# Mutating a nanobody against dihydrodipicolinate reductase

The starting design is a 118-residue nanobody that lays its CDR3 loop against the strands of an alphaproteobacterial dihydrodipicolinate reductase. Every complex here is modelled, and every outcome is predicted rather than measured.

Target: MKKFGFKFILFFLIASPIIASETTISERPDFENLVKDKKLERFLISLSVTSDGKIEGSAAGRDVSGDWNWIDGYFCRTLMWGERELKYNCQKVTFDGRRLRFISDRGAGQSASFALR

Starting nanobody: QVQLVESGGGLVQAGGSLRLSCAASGFTSSIIFVAWFRRAPGKEREFVAAIIGYNDKTFYTDSVKGRFTISRDHAKNTVSLQMNSLRPEDTAVYYCATVIGVDVSDYWGQGTRVTVSA

This is the structural model for those sequences.
Amino acid sequence: MKKFGFKFILFFLIASPIIASETTISERPDFENLVKDKKLERFLISLSVTSDGKIEGSAAGRDVSGDWNWIDGYFCRTLMWGERELKYNCQKVTFDGRRLRFISDRGAGQSASFALR
Amino acid sequence: QVQLVESGGGLVQAGGSLRLSCAASGFTSSIIFVAWFRRAPGKEREFVAAIIGYNDKTFYTDSVKGRFTISRDHAKNTVSLQMNSLRPEDTAVYYCATVIGVDVSDYWGQGTRVTVSA
């Protein structure tokens, strides 16, 4: 079999610029404009978030799939990583001009940021 | 709580070898992968190598392929980075990181310094 479709993502931007500020993305159209035709990428993880409410991609060589909706200013989603079902969550979304951050539990929980490529 | 402790850094001449270790404790969830990153002075962190939690498959940045080997000791719950044929451009602080979810925070160690003299 040719390699399993792995695309190694070398680009990590973990540290924000010292002066960069994050803007909360409150409106669905603003979120959609940011992710339109983009890959959301962080180390070994690449996702597409499409306006028809789907999440598709890969993480560490396993398929990621899910569904999302914009509810009361939050990105609410389901996720599967291979056969593992990840817990449903509604996330606050912020953007610092380079990376899109998802903050679990409506902003009170853990977060991850993705480069838009 | 999850804790990662790096060790094995030091000063070595070009062409030499070092072995870094990352000891992990306090895991409450399955690990997706463990990775080594490095930060050279004045530069951003860059990926070095990773090992996937469920199948031990490995990945390397191009500049270290053939020189560095990442491995995991399941009995000791440690991940190691064997660094051979070291070059001055490998000089950096090396960080161990674990990723336990697609969209949740990584856990990071404090780093171990590697200095490669010409």

Numbering is sequential along each chain, not by antibody convention. The binder's F33, A35, F37, F47 and A50 surround the target's F43, while its I32, Y54 and V102 meet the target's W81. In CDR3, D103 and D106 form salt bridges with the target's R77 and R42. Each step mutates the parent, the best design so far.

## F59Y/G101N/Y107D

Could F59Y/G101N/Y107D boost affinity? No, predicted binding stays level, and the parent stays. Y59 keeps phenylalanine's contact with target L44. N101 trades a backbone hydrogen bond to target R42 for contact with L86, and D107 hydrogen-bonds to target Q110. These exchanges may cancel.

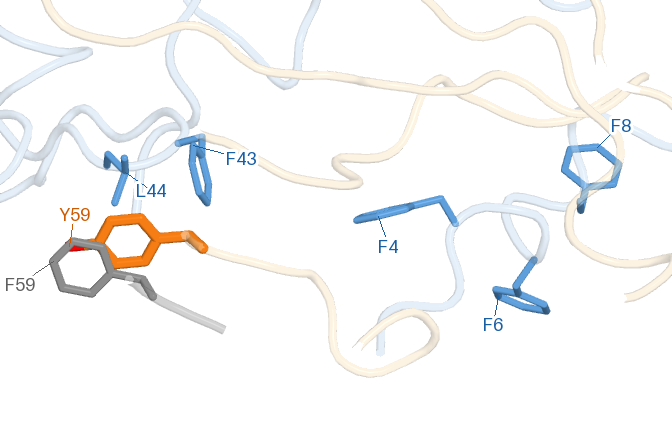
F59Y near target F43 and L44, with the old side chain gray, the new one orange and target residues blue. Here and below, any dashes link polar atoms that lie close in one sampled model; the text counts only contacts that most of the models share.

## S105D

How would you describe the impact of S105D on binding? Strongly positive, the prediction says, and this becomes the parent. The CDR3 aspartate keeps serine's backbone pairing with target S111 and adds a salt bridge to R101, contact with A112 and a hydrogen bond to the S113 backbone. A negative charge plausibly suits this arginine-flanked strand.

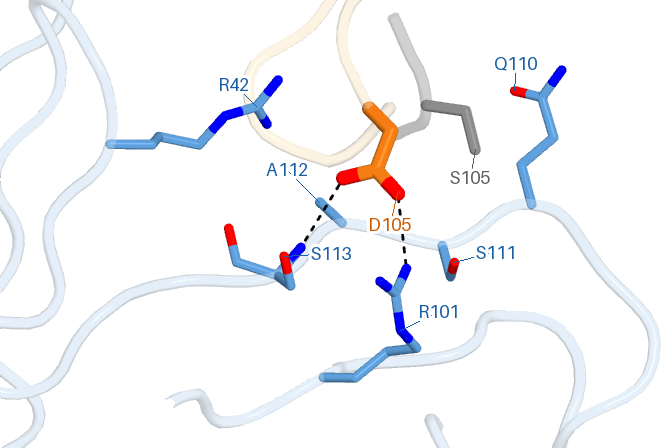
S105D with target R101, S111, A112 and S113.

## G101N/D105G/D106W

Is G101N/D105G/D106W worse at binding than the parent? Yes, it is predicted to be worse. N101 gains a hydrogen bond to target R84 and W106 reaches target F43, but the salt bridges to target R101 and R42 disappear. Losing two CDR3 acids may outweigh the gains.

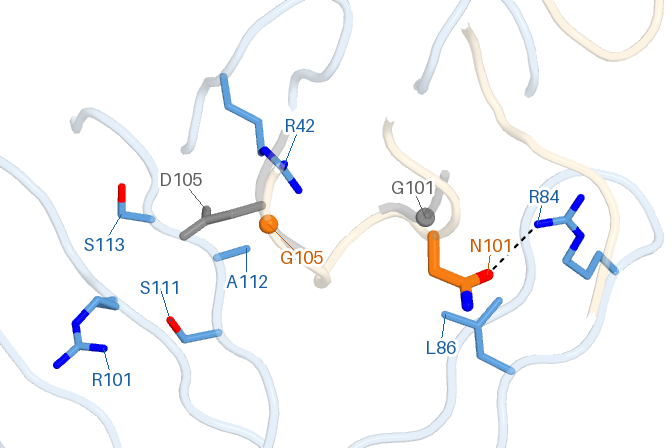
D105G and G101N with target R84, L86, R101 and S111.

## I32Y/A35V

Might I32Y/A35V bind more poorly? Yes, far poorer binding is expected. In the parent's CDR1, I32 rests on target W81 and A35 grazes target F43. Larger side chains could crowd these spots, but the variant cannot be placed reliably.

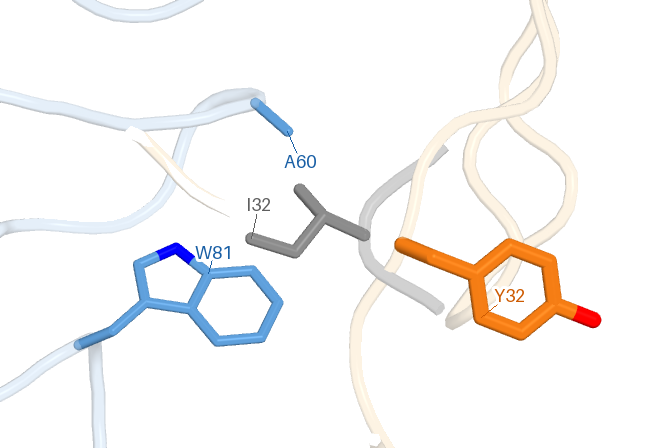
I32Y laid onto the parent's pose, beside target A60 and W81.

## I32D/V104Q

Is I32D/V104Q something I'd regret ordering? Probably; predicted binding gets much worse. D32 still touches target W81, and Q104 still meets target R42 and Q110, so the contacts don't explain the drop. Partly burying polar groups in place of hydrophobic ones may be costly.

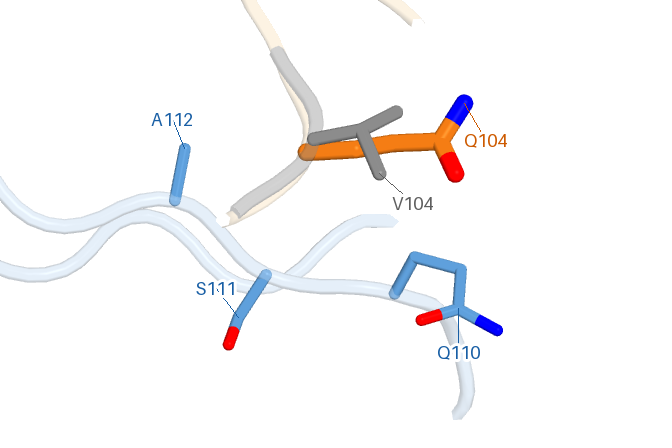
V104Q beside target Q110, S111 and A112.

## Y54D/D103V

Up, down or flat: where does Y54D/D103V send predicted binding? Far down. The mutations remove the CDR2 ring lying against target R62 and the CDR3 acid paired with target R77. Either loss could matter, and the variant's position is too uncertain to interpret.

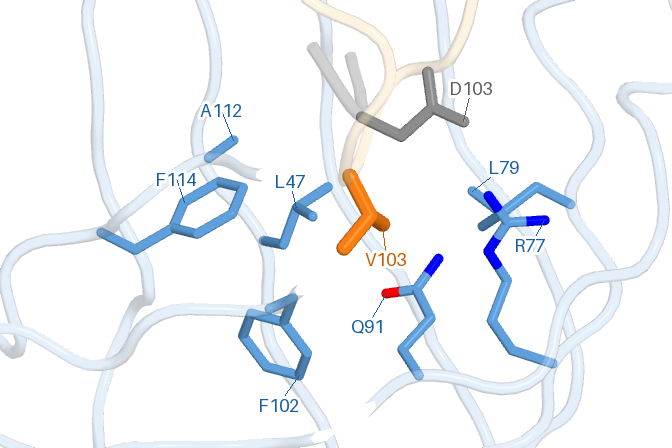
D103V with target R77, Q91 and F114.

## F33Y/V104F

Could F33Y/V104F strengthen binding? No, it is predicted to weaken it sharply. Y33 adds a hydrogen bond to the target's F43 backbone, and F104 reaches the target's hydrophobic patch of I45, A59, V64 and L79. However, the nanobody shifts, perhaps to accommodate that ring, and D105 loses its salt bridge.

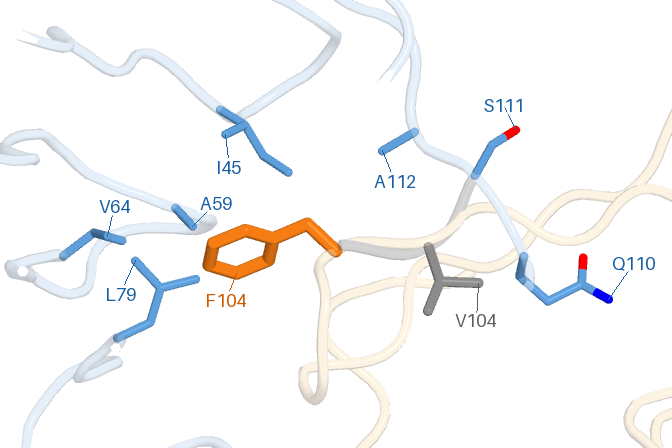
V104F with target I45, A59, V64 and L79.

## S29E/V102F

What is the impact of S29E/V102F on binding? Negative, according to the prediction. E29 in CDR1 only brushes target R84. F102 covers more of the hydrophobic patch than valine did, but neighbouring D103 loses its bridge to target R77. The extra packing may come at that pair's expense.

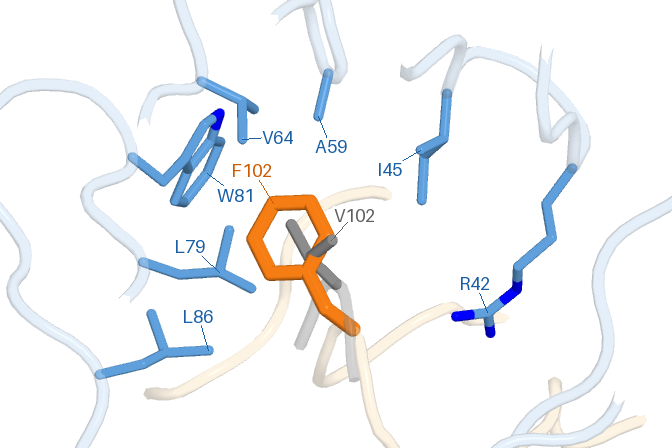
V102F with target I45, V64, L79 and W81.

## F33W/Y54W

Is F33W/Y54W a worse binder than the parent? No, it is predicted to be better, and both mutations carry forward. W33 retains contact with target F43 and L44 and hydrogen-bonds to the F43 backbone. W54 stays on target R62, adding W81 and a bond to the A60 backbone. Tryptophan's broad ring and NH donor may help at either site, although D106 loses its salt bridge.

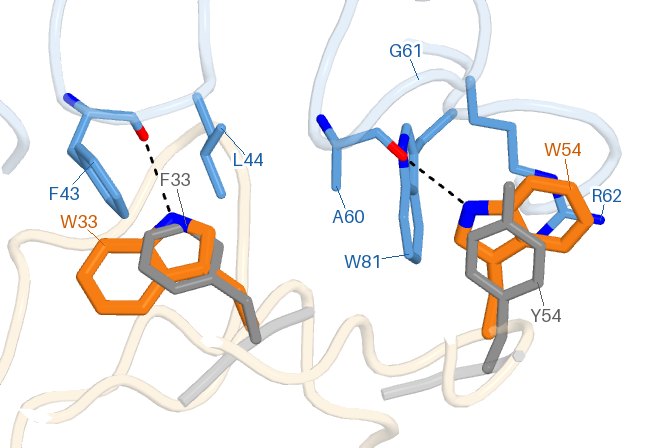
F33W and Y54W with target F43, A60, R62 and W81.

## W54I/V102W/D106Q

Might W54I/V102W/D106Q hold the target less well? Yes, much weaker binding is expected. W102 spreads over the hydrophobic patch, and Q106 touches target F43. But I54 gives up tryptophan's packing and its bond to target A60, and another acid is gone. Any of the three could be responsible.

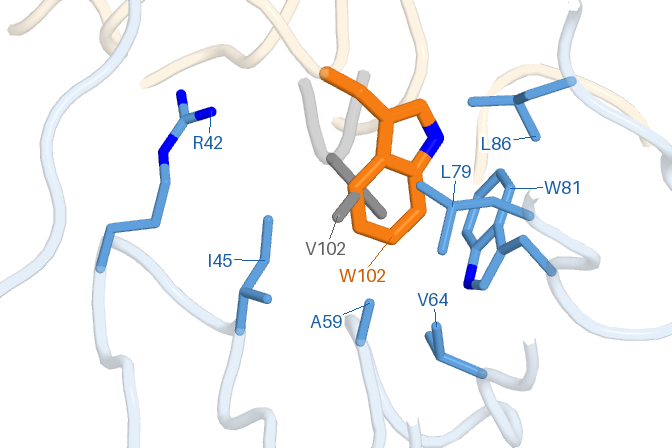
V102W with target A59, V64, L79 and W81.

## I31L/V104T/D105P

Would I regret ordering I31L/V104T/D105P? Not really; predicted binding is about unchanged, and the parent stays. L31 still skims target W81, and T104 keeps the backbone bond to target R42. P105 swaps aspartate's whole network for contact with target Q110. D106's restored salt bridge may compensate; evidently D105 is not indispensable.

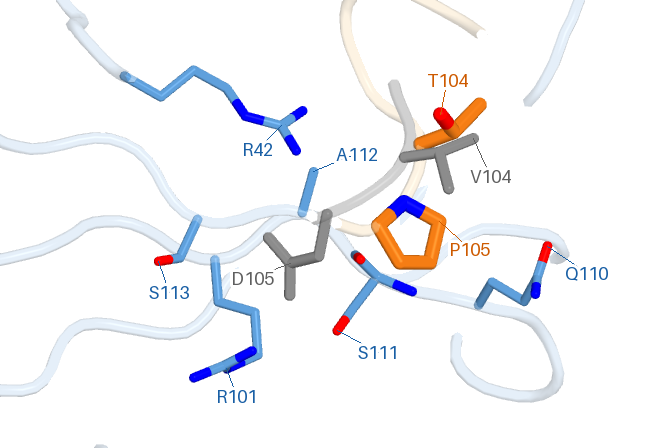
D105P and V104T with target R42, R101, Q110 and S111.

## I52W/D106Y

Does I52W/D106Y move binding up, down or nowhere? Steeply down, by prediction. W52 in CDR2 extends from target A60 to G61, and Y106 lies against target R42 while bonding to the F43 backbone. Meanwhile, D105 loses several contacts along target S111 to S113, suggesting that the added bulk unsettles CDR3.

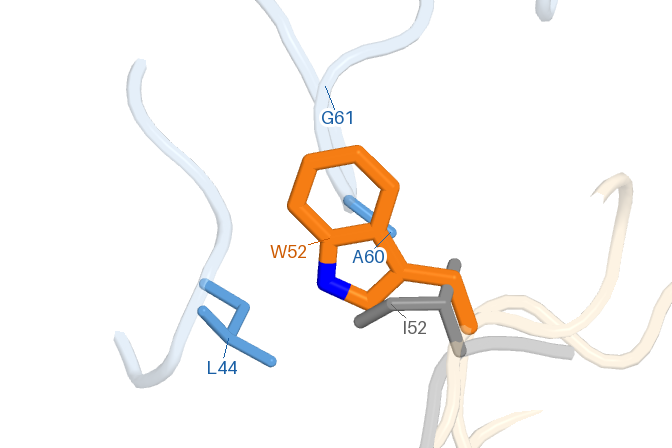
I52W with target L44, A60 and G61.

## W33Y/W54Y

Could W33Y/W54Y raise affinity? No, computed binding stays level, so the tryptophans remain. Y33 reproduces W33's contacts, while Y54 holds only target R62. That hints that W54's extra contacts contribute little.

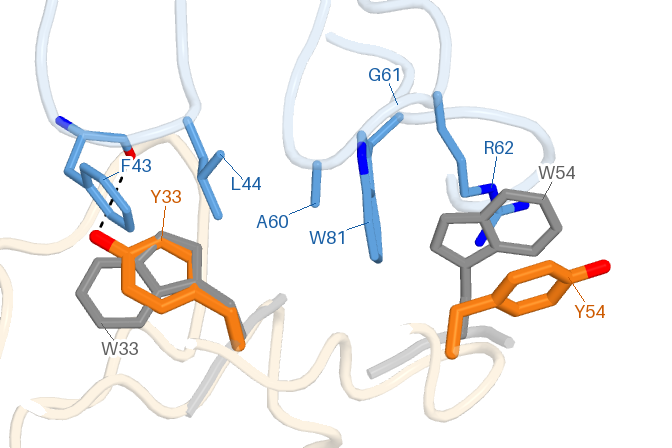
W33Y and W54Y with target F43, L44, R62 and W81.

## D106Y

How does D106Y alone affect binding? Very negatively, the prediction says. Tyrosine leans on target R42, which aspartate only grazed, but W33 loses its hydrogen bond and D105 loses packing. This mutation could account for the I52W/D106Y drop by itself, perhaps because a small acid better suits the nearby arginine.

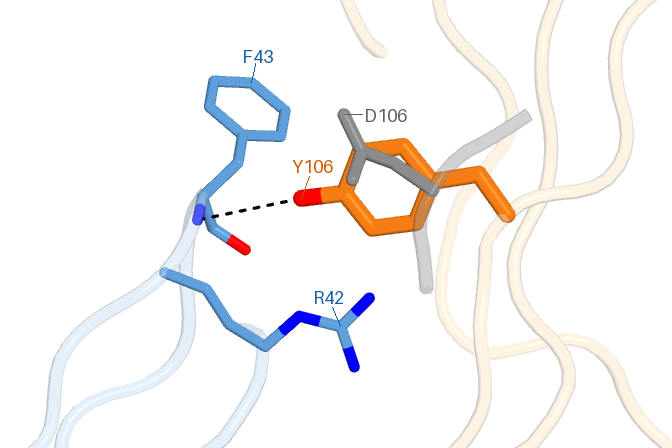
D106Y beside target R42 and F43.

## W33Y/V104F

Is W33Y/V104F worse than the parent? Yes, its predicted binding is far worse. Y33 stays on target F43 without the hydrogen bond. F104 again enters the hydrophobic patch and the nanobody shifts, breaking backbone bonds to target R42 and S111. Since Y33 was tolerated alongside Y54 in the W33Y/W54Y step, F104 is the likelier cause.

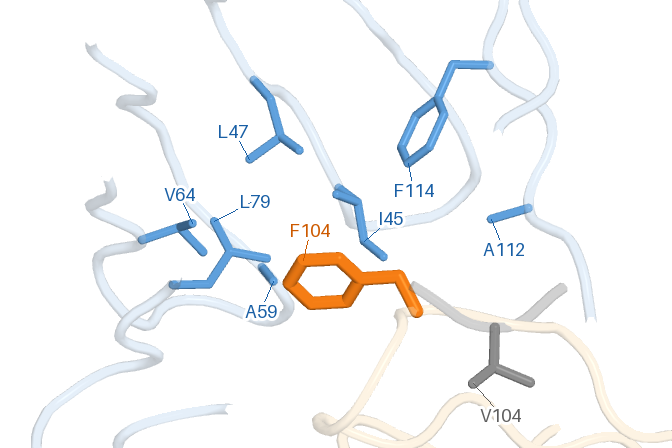
V104F with target I45, A59, V64 and L79.

## S29M/Y107N

Might S29M/Y107N bind more weakly? Yes, a large loss is expected. Position 29 makes no lasting target contact before or after. N107 drops tyrosine's hydrogen bond to target Q110, and D105 loses its bond to target S113. The tyrosine may support CDR3, though aspartate, which also bonded to Q110, was tolerated there earlier.

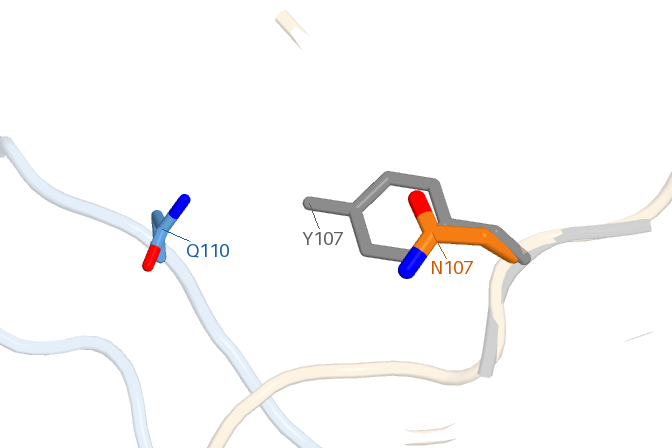
Y107N near target Q110.

## W33Y/V99G/V102I

Is W33Y/V99G/V102I an order I'd regret? No, it improves predicted binding, and all three mutations are kept. Y33 holds target F43 and L44 without the hydrogen bond. I102 adds packing on target A59, V64, L79 and W81. G99 gives up valine's contact with target R42, which regains bonds to the binder's G101 and D106. Better filling of the patch and more room for the arginine may both contribute.

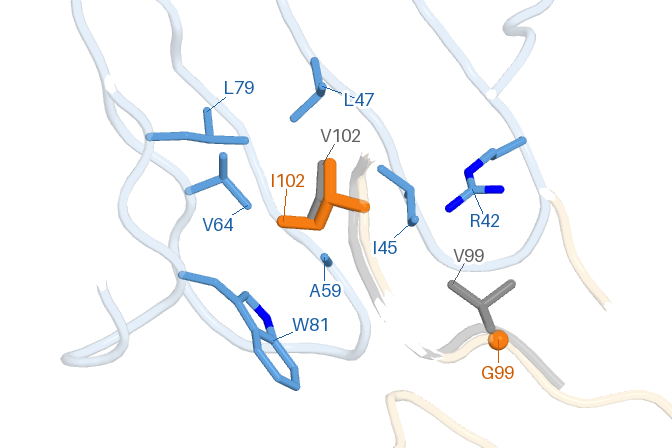
V102I and V99G with target R42, A59, V64, L79 and W81.

## F33Y/Y54W/V99G/V102I/S105D together

The best design carries these five mutations. It has a confidently modelled interface and is predicted to bind far better than the start.

Final nanobody: QVQLVESGGGLVQAGGSLRLSCAASGFTSSIIYVAWFRRAPGKEREFVAAIIGWNDKTFYTDSVKGRFTISRDHAKNTVSLQMNSLRPEDTAVYYCATGIGIDVDDYWGQGTRVTVSA

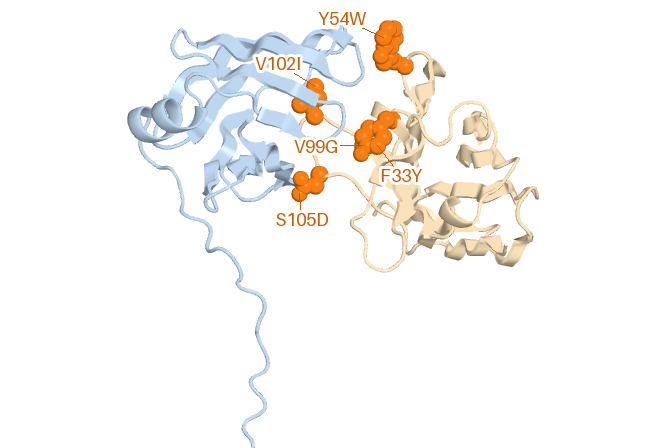
The final complex, with the target pale blue, the binder pale orange and side chains that differ from the start as orange spheres.

## What this target wants

The predictions favor aromatic residues around the target's F43, including tyrosine or tryptophan at binder position 33. They also favor a ring at 54 against target R62, and keeping I32 on target W81.

In CDR3, they favor aspartates at 103, 105 and 106, facing target R77, R101 and R42, although proline at 105 is tolerated in one combination. Position 102 does best with a medium hydrophobic side chain, here isoleucine alongside G99. Position 104 suits compact valine or threonine, and 107 a hydrogen-bond partner for target Q110.

Avoid aromatic rings at binder positions 102, 104 and 106. They add contacts, but every variant carrying one loses polar interactions nearby and is predicted to bind worse.